Student: The target is a bacterial DUF4145 domain-containing protein.

Target sequence: MALHDTLQLQRCPHCSIDKPHLMAVSAQFGTIDDTKTNRRDWRVYVCQRCGGPVLAGGMPGYGICEIYPNSQTVNDILPLRVREYLKQAIDSTFAPSGATILCASAVDAMLKEKGYKEGSLYKRIETAVKDSIITPDMAKWAHQVRIGANDERHSDEDAALPTIDDAKQAIEFTKTLAELLFVLPSKVSKGLDASSVAKA

Starting binder: NNDIMLKFYEFRLRIYQSFRSQVRQAIRSTEARLRRLKRDGGDPGAIAKVAQVLQFLREIESELDQKIRSTGEFIARERRRNQ

Predicted starting complex, target first:
């Protein structure tokens, strides 16, 4: 992996400027965990507009997969309610129970936007699979988010409290569902349609 | 062994690759169209429009390339965790 002299982000996690100019201020440095098996390479960058430092990291050979502070954004293509719930979930990882519930609200909003407004969330997910709106694998992810949220809303005494990693997992499932249902189909369809018109 | 996340990332990778294949096919078609317009002395406005479409498609391909690389890194991490 090359931690280049500049870092490409959609938004600065400090000042929110679009496509910030982030210049490296450190050399690349490596770390290893206590098992001696999990190596990561790191580099520190500074936003040239606001001066905010950004730490980027990743496994050798696999590119950047960790950014601190969290720079995750929510795509403007997403329906408004989906965007709102997902953004709140991303910003609430420090409160894993709340983040899990917000992820379920986002999944619910996605299905409502696709026209699935009848019955329980469980039934609506299953109907969406039957209609081929989502795949069986996507439904597994949606159900895991749904089950986690039900445990938290009902204060299930037998369920373990969610961890930060559980919340991050729920967010990852929810972001991917949103991306596959709304963002990628919209962008790719727009590009393919533009290509077809140009051929005419 | 918790393979839920591994299966999640493997499926996501396949979907991203499928979209990238579609975009690459459209890129090749659009490139051929642009070459033909330039060769045949086509209208400069049409050339500019086709070039703009090509740039848009290349931006989508670049985003998909990044997503594919990132998903591959998560797959490698999950395989180590499942050992």
């Amino acid at each position: 992996m090359a931690l280049h002299d500049t870092l490409q982000l959609q938004r600065c996690p400090h000042c929110s400027i679009d496509k910030p100019h982030l210049m490296a201020v450190s050399a690349q440095f490596g770390t290893i965990d206590d098992t001696k098996t999990n190596r990561r390479d790191w580099r520190v960058y500074v936003c040239q507009r606001c001066g905010g430092p950004v730490l980027a990291g990743g496994m050798p050979g696999y590119g950047i997969c960790e950014i601190y502070p969290n720079s995750q954004t929510v795509n403007d293509i997403l329906p408004l309610r989906v965007r709102e719930y997902l953004k709140q979930a991303i910003d609430s990882t420090f409160a894993p129970s709340g983040a899990t519930i917000l992820c379920a609200s986002a999944v619910d909003a996605m299905l409502k936007e696709k026209g699935y407004k009848e019955g329980s969330l469980y039934k609506r997910i299953e109907t969406a699979v039957k209609d081929s709106i989502i795949t069986p694998d996507m439904a597994k992810w949606a159900h895991q988010v749904r089950i986690g949220a039900n445990d938290e809303r009902h204060s299930d005494e037998d369920a373990a409290l969610p961890t930060i990693d559980d919340a991050k997992q729920a967010i990852e499932f929810t972001k991917t569902l949103a991306e596959l249902l709304f963002v990628l189909p919209s962008k790719v369809s727009k590009g393919l349609d533009a290509s077809s018109v140009a051929k005419a | 062994n918790n393979d839920i996340m591994l299966k999640f990332y493997e499926f996501r990778l396949r979907i991203y690759q499928s979209f990238r294949s579609q975009v690459r096919q459209a890129i090749r078609s659009t490139e051929a169209r642009l070459r033909r317009l330039k060769r045949d002395g086509g209208d400069p406005g049409a050339i500019a429009k086709v070039a703009q479409v090509l740039q848009f498609l290349r931006e989508i391909e670049s985003e998909l390339d990044q997503k594919i690389r990132s998903t591959g890194e998560f797959i490698a991490r999950e395989r180590r965790r499942n050992q």

Tutor: All the structures and outcomes we discuss are computed predictions, not measurements.

Student: What does Y16→N/R80→S do to the starting binder?

Tutor: Predicted affinity decreases sharply. In the template, our best design so far, Y16 on helix 1 hydrogen-bonds to target E179 and rests against L184, while R80 on helix 2 only grazes the target. The variant cannot be placed reliably. Losing the aromatic ring is the likelier cause, though the trial changes both residues.

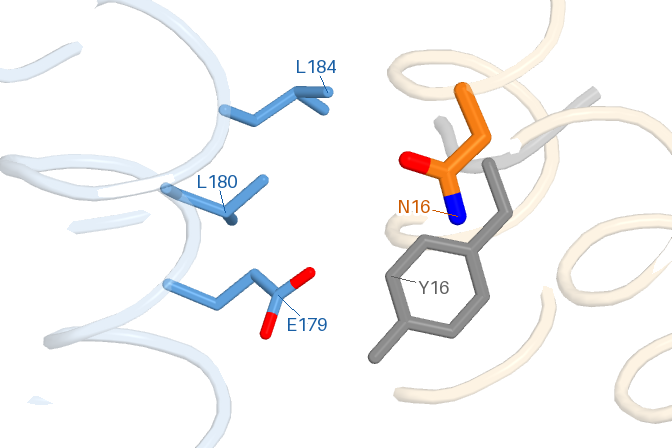
Y16→N near target E179, L180 and L184, with the old side chain gray, the new one orange and target residues blue. These views use one predicted model apiece and draw its polar contacts as dashes; the description keeps to bonds found in a majority of the models.

Student: How about I4→K/F8→I/E73→M?

Tutor: Predicted affinity is essentially unchanged, so the template stays. On helix 1, position 4 trades target F173 for Q169, and I8 keeps the phenylalanine's contacts with target W141, E172 and F173 but misses T176. On helix 2, M73 gives up a hydrogen bond to the target's G63 backbone and lies across more of the region around target Y62. Gains and losses may cancel.

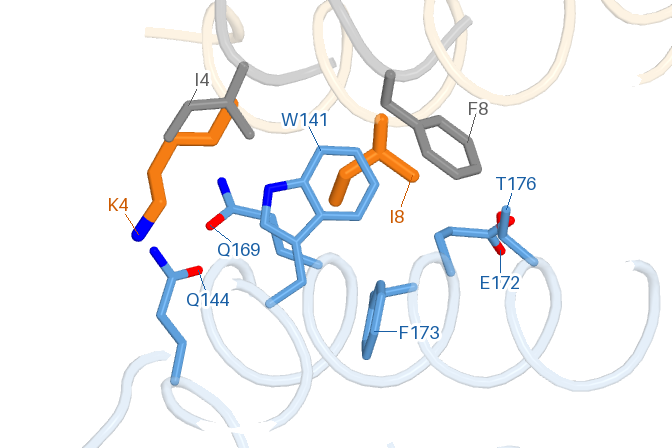
I4→K/F8→I with target W141, Q169, E172, F173 and T176.

Student: And F8→H/F11→L?

Tutor: That pair is computed to be strongly unfavorable. Both binder phenylalanines lean on target W141, with F8 also reaching F173 and F11 reaching T135 and D137. No dependable binding arrangement emerges afterward. Making one ring polar and removing the other probably leaves this aromatic patch poorly covered.

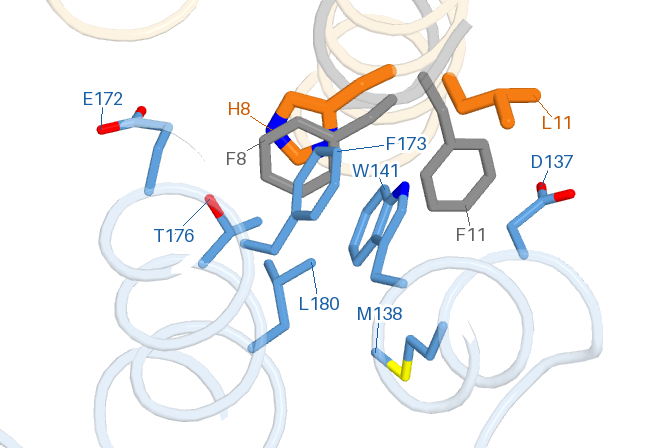
F8→H/F11→L beside target D137, W141 and F173.

Student: What happens with M5→F/K67→M?

Tutor: There is a large decrease in predicted affinity. Binder M5 sits against target Q169 and F173, and K67 on helix 2 forms a salt bridge with target E179. Methionine cannot supply that charge, and phenylalanine is less adaptable than the chain it replaces. Either could matter, but the variant's placement is too uncertain to tell.

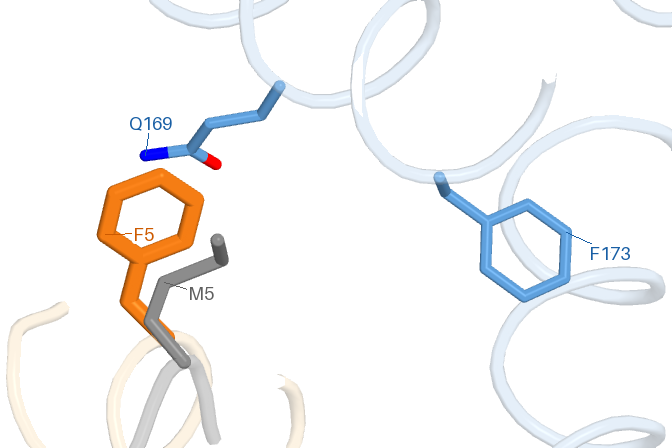
M5→F next to target Q169 and F173.

Student: Suppose the pair is M5→F/R33→K instead.

Tutor: Predicted affinity again decreases steeply. F5 touches target Q169 but no longer F173. Farther along helix 1, K33 preserves the arginine's hydrogen bond to the target's A198 backbone and adds one to that of K199. Since that exchange looks mild, suspicion falls on M5→F, although it is not tested alone.

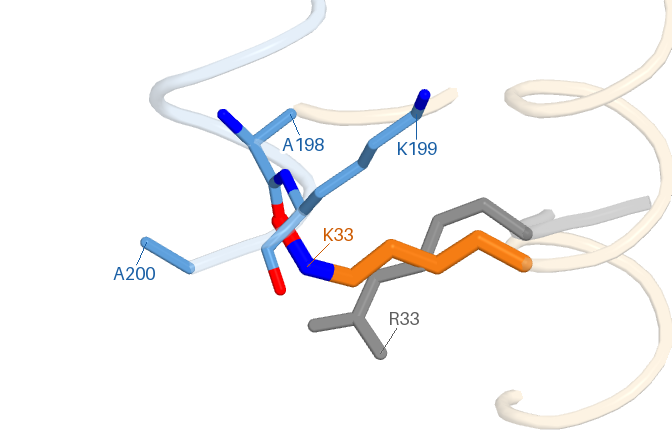
R33→K alongside target A198, K199 and A200.

Student: What about F8→Y/E73→M?

Tutor: It is computed to be roughly neutral and is not kept. Y8 retains the ring's packing and adds hydrogen bonds to target E172 and T176, but binder R12 loses its own bond to T176. M73 again exchanges a backbone hydrogen bond for packing around target Y62. The new polar contacts may simply replace old ones.

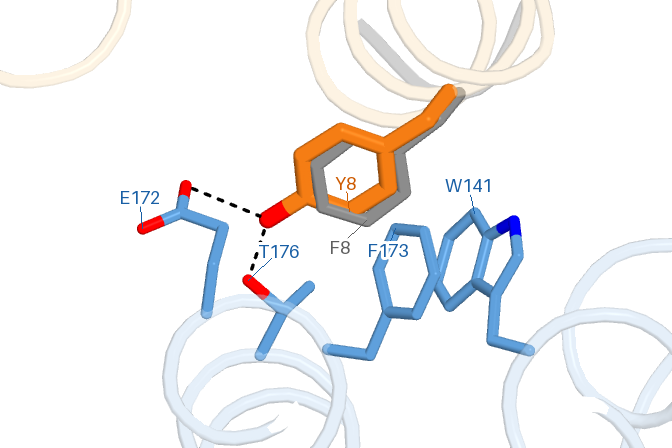
F8→Y among target W141, E172, F173 and T176.

Student: How does I4→P/M5→K/R69→A fare?

Tutor: Predicted affinity decreases greatly. Binder I4 and M5 both contact target F173 in the template, whereas P4 has no lasting contact and K5 merely brushes Q169. A69 on helix 2 loses only a faint touch on target Y62. The lost nonpolar packing is a plausible cause, and proline might also disturb the start of helix 1.

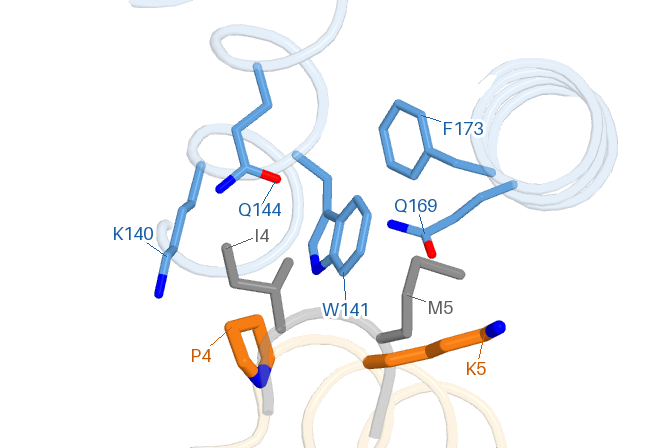
I4→P/M5→K facing target W141, Q169 and F173.

Student: What comes of I15→V/L57→N?

Tutor: Predicted affinity increases, and this becomes the template. V15 on helix 1 still meets target L180. On helix 2, leucine simply lies against target G191, while N57 keeps that contact and hydrogen-bonds to both the G191 backbone and S195. An amide seems well suited beside a glycine, where the backbone is accessible. Binder I4 and K7 also gain contact with target W141, and F11 with target L180, so the smaller valine may contribute by letting helix 1 settle.

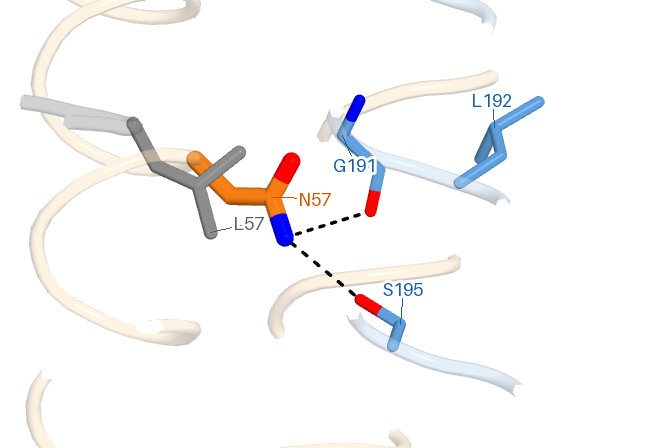
L57→N with target G191, L192 and S195.

Student: From that template, what does I4→L/F8→M/F11→H do?

Tutor: Predicted affinity holds about level, and the mutations are not carried forward. L4 and M8 keep their predecessors' partners, including target W141 and F173, suggesting that other sizable nonpolar chains fit here. H11 stays on target W141 and picks up T135, but leaves D137, M138 and L180.

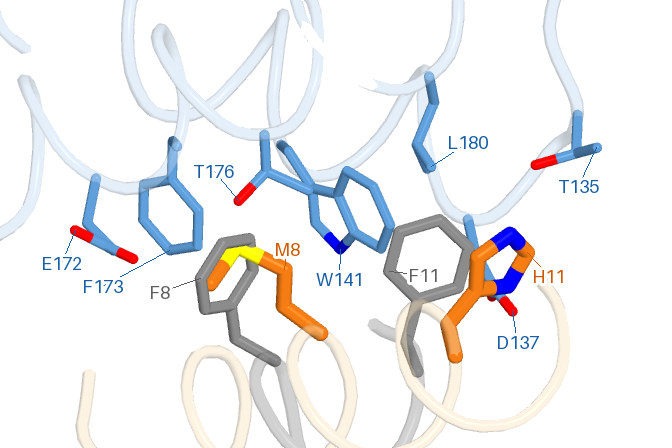
F8→M/F11→H around target T135, W141 and F173.

Student: And I4→L/M5→R?

Tutor: This one is computed to be highly unfavorable. L4 holds only target W141, and R5 skims W141 and Q169, so neither reaches F173. Binder K7 and F11 also come away from target W141. Because L4 is tolerated in the preceding trial, the charged replacement for methionine is the stronger suspect.

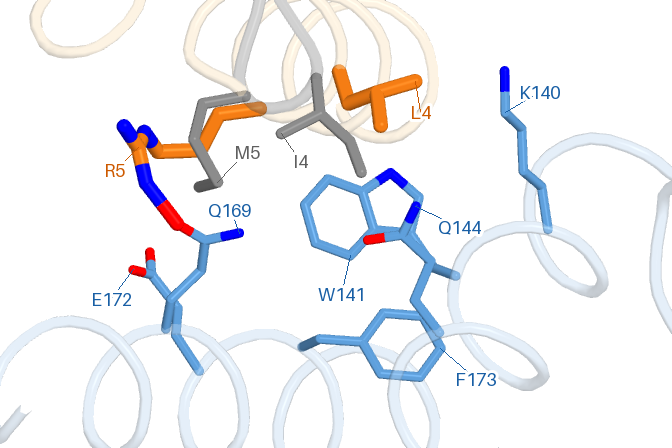
I4→L/M5→R near target W141, Q144, Q169 and F173.

Student: What is the result of I4→A/L64→Y?

Tutor: Predicted affinity decreases. The short A4 hardly reaches target W141 and loses Q144 and F173. On helix 2, Y64 keeps the leucine's contact with target L184, adds K187 and hydrogen-bonds to E179. However, the binder shifts, and its Y16 separates from target L184. A weaker foothold at position 4 or extra bulk at 64 could explain the movement.

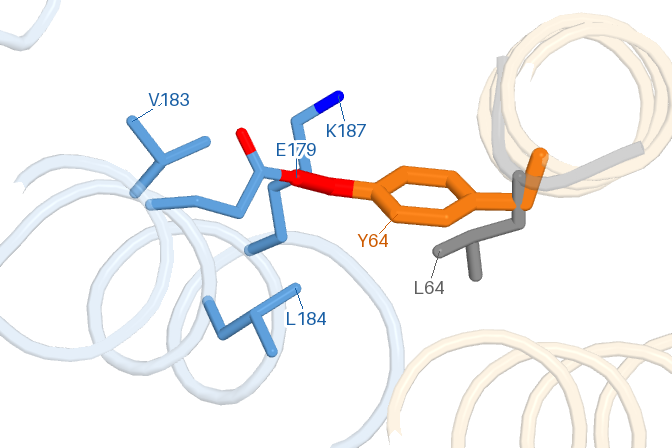
L64→Y with target E179, L184 and K187, the old binder superimposed on the new pose.

Student: How about R12→D/R33→H/I60→W?

Tutor: Predicted affinity decreases drastically. Binder R12, on helix 1, makes a salt bridge with target E172 and a hydrogen bond to T176. R33 rests on target A198, and I60 on target K187. The variant has no trustworthy placement, but aspartate would put a negative charge near E172, a likely penalty. The bulky tryptophan may add to it.

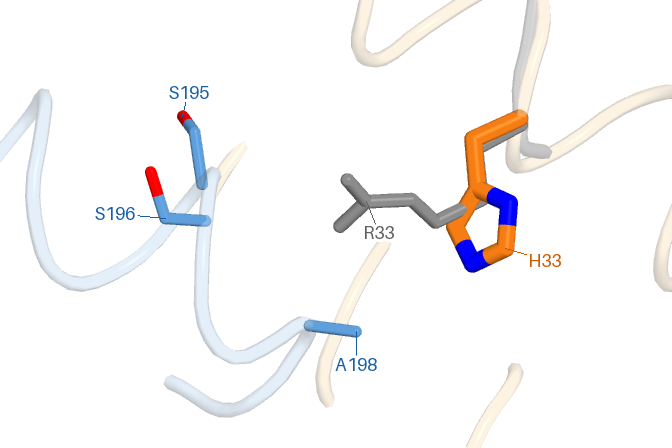
R33→H near target S195, S196 and A198, the variant overlaid on the earlier design's pose.

Student: What follows from Y16→F/F19→L/I60→E?

Tutor: The combination is computed to be very unfavorable. F16 lacks the hydroxyl that bonds to target E179, and L19 replaces a helix 1 ring spanning target L184, P185 and V188. E60 puts a charge where isoleucine lies along target K187. Without a reliable model of this complex, I cannot say which change matters most.

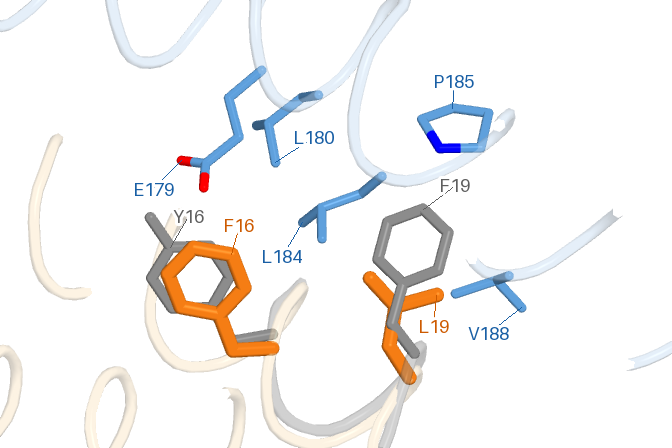
Y16→F/F19→L with target E179, L184, P185 and V188, the variant overlaid on the earlier design's pose.

Student: And M5→R/D43→A?

Tutor: Predicted affinity decreases by a wide margin. Binder position 43 lies in a loop, with no persistent target contact either way. R5 gains a hydrogen bond to target Q169 but loses F173, and binder I4 lets go of target W141 and F173. Every replacement for M5 so far accompanies a large loss, suggesting that its slim, flexible, nonpolar chain fits particularly well.

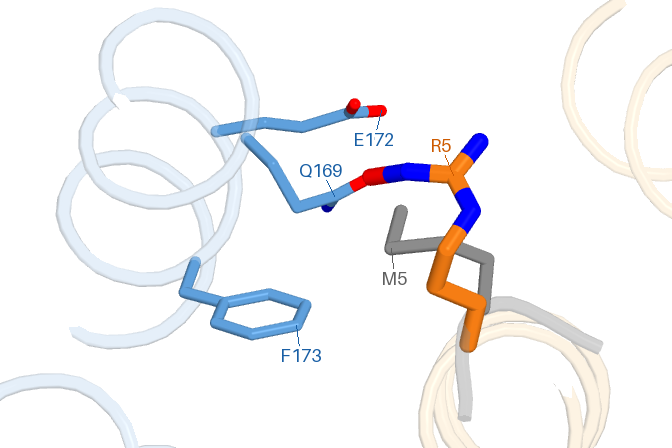
M5→R beside target Q169, E172 and F173.

Student: What does F11→H/R33→H/A46→K give?

Tutor: It is computed to be favorable, and all three mutations enter the template. H11 keeps target D137 and W141, trading nonpolar contacts with M138 and L180 for a hydrogen bond to T135. H33 moves from target A198 to K199. On helix 2, where alanine makes no steady contact, K46 reaches out to hydrogen-bond with the target's A200 backbone. The new bonds at both ends of the site may help, but credit stays shared, especially as H11 also appears in a neutral trial.

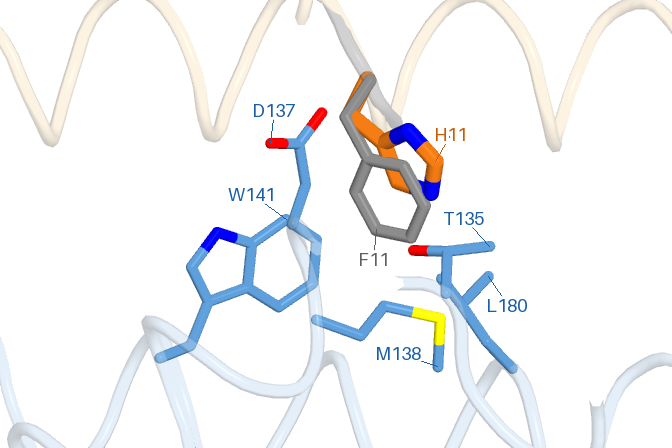
F11→H among target T135, D137, M138, W141 and L180.

Student: On that template, how does R12→K/V15→L do?

Tutor: There is a decrease in predicted affinity. K12 maintains the salt bridge with target E172 but loses the hydrogen bond to T176, perhaps because lysine cannot span both as arginine's broad tip does. L15 still touches target L180, while binder Y16 no longer does, so the larger side chain may also disturb its neighbors.

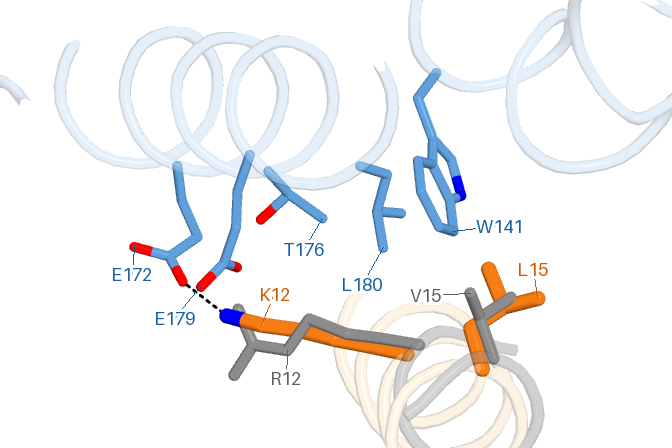
R12→K/V15→L facing target E172, T176 and L180.

Student: What about F8→M/D40→E/V50→T?

Tutor: Predicted affinity hardly moves, so the template stands. M8 covers the same target residues as phenylalanine. Position 40 on helix 1 still lacks a stable contact, and position 50 on helix 2 still only grazes target A198. Binder H11 and N57 lose their hydrogen bonds to target T135 and S195, while H33 gains one to the target's A198 backbone, possibly in partial compensation.

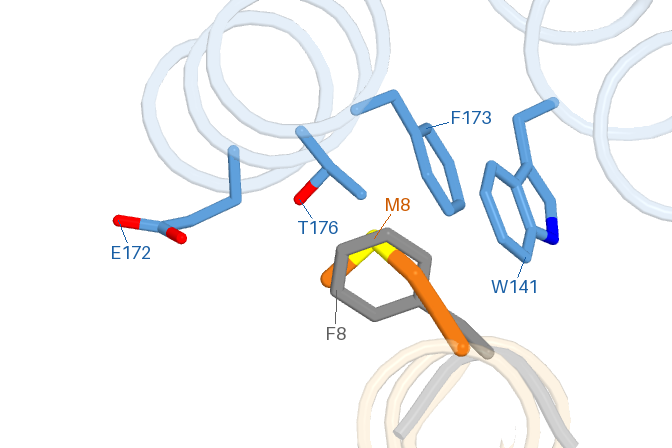
F8→M with target W141, E172, F173 and T176.

Student: Which design comes out best overall?

Tutor: The one carrying F11→H/I15→V/R33→H/A46→K/L57→N. Its predicted affinity is far above that of the start, and its interface is modelled with confidence.

Final binder: NNDIMLKFYEHRLRVYQSFRSQVRQAIRSTEAHLRRLKRDGGDPGKIAKVAQVLQFNREIESELDQKIRSTGEFIARERRRNQ

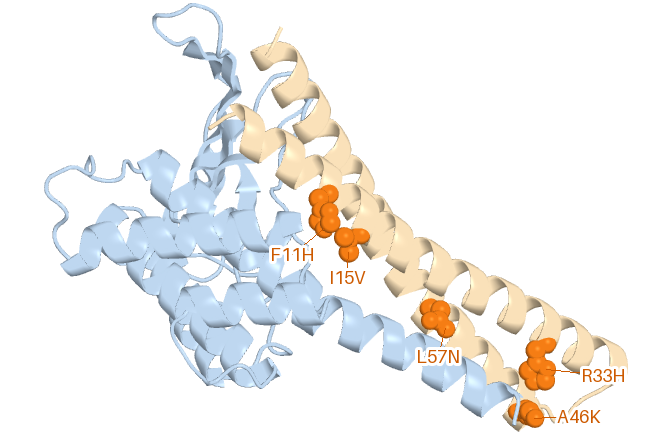
The final complex, with the target pale blue, the binder pale orange and side chains that differ from the start as orange spheres.

Student: So what does this target want from a binder?

Tutor: The predictions favor nonpolar packing along helix 1. Around target W141 and F173, that means methionine at binder position 5 and a sizable side chain at 8, where phenylalanine, tyrosine, methionine and isoleucine all appear tolerated. Along target L180, L184 and V188, it means compact V15 with aromatic Y16 and F19.

Around that packing, they favor matched polar groups: binder R12 for target E172 and T176, the Y16 hydroxyl and K67 for target E179, and E63 for target K187. The improved designs add hydrogen bonds from H11 to target T135, N57 to target G191 and S195, and K46 to target A200, though each arrives with other mutations.

They argue against charged or aromatic residues at binder position 5, an acid at 12, and stripping the rings from 16 or 19, with the caution that these lessons come from combined mutations. An added hydrogen bond does not appear to compensate when the neighboring packing comes apart.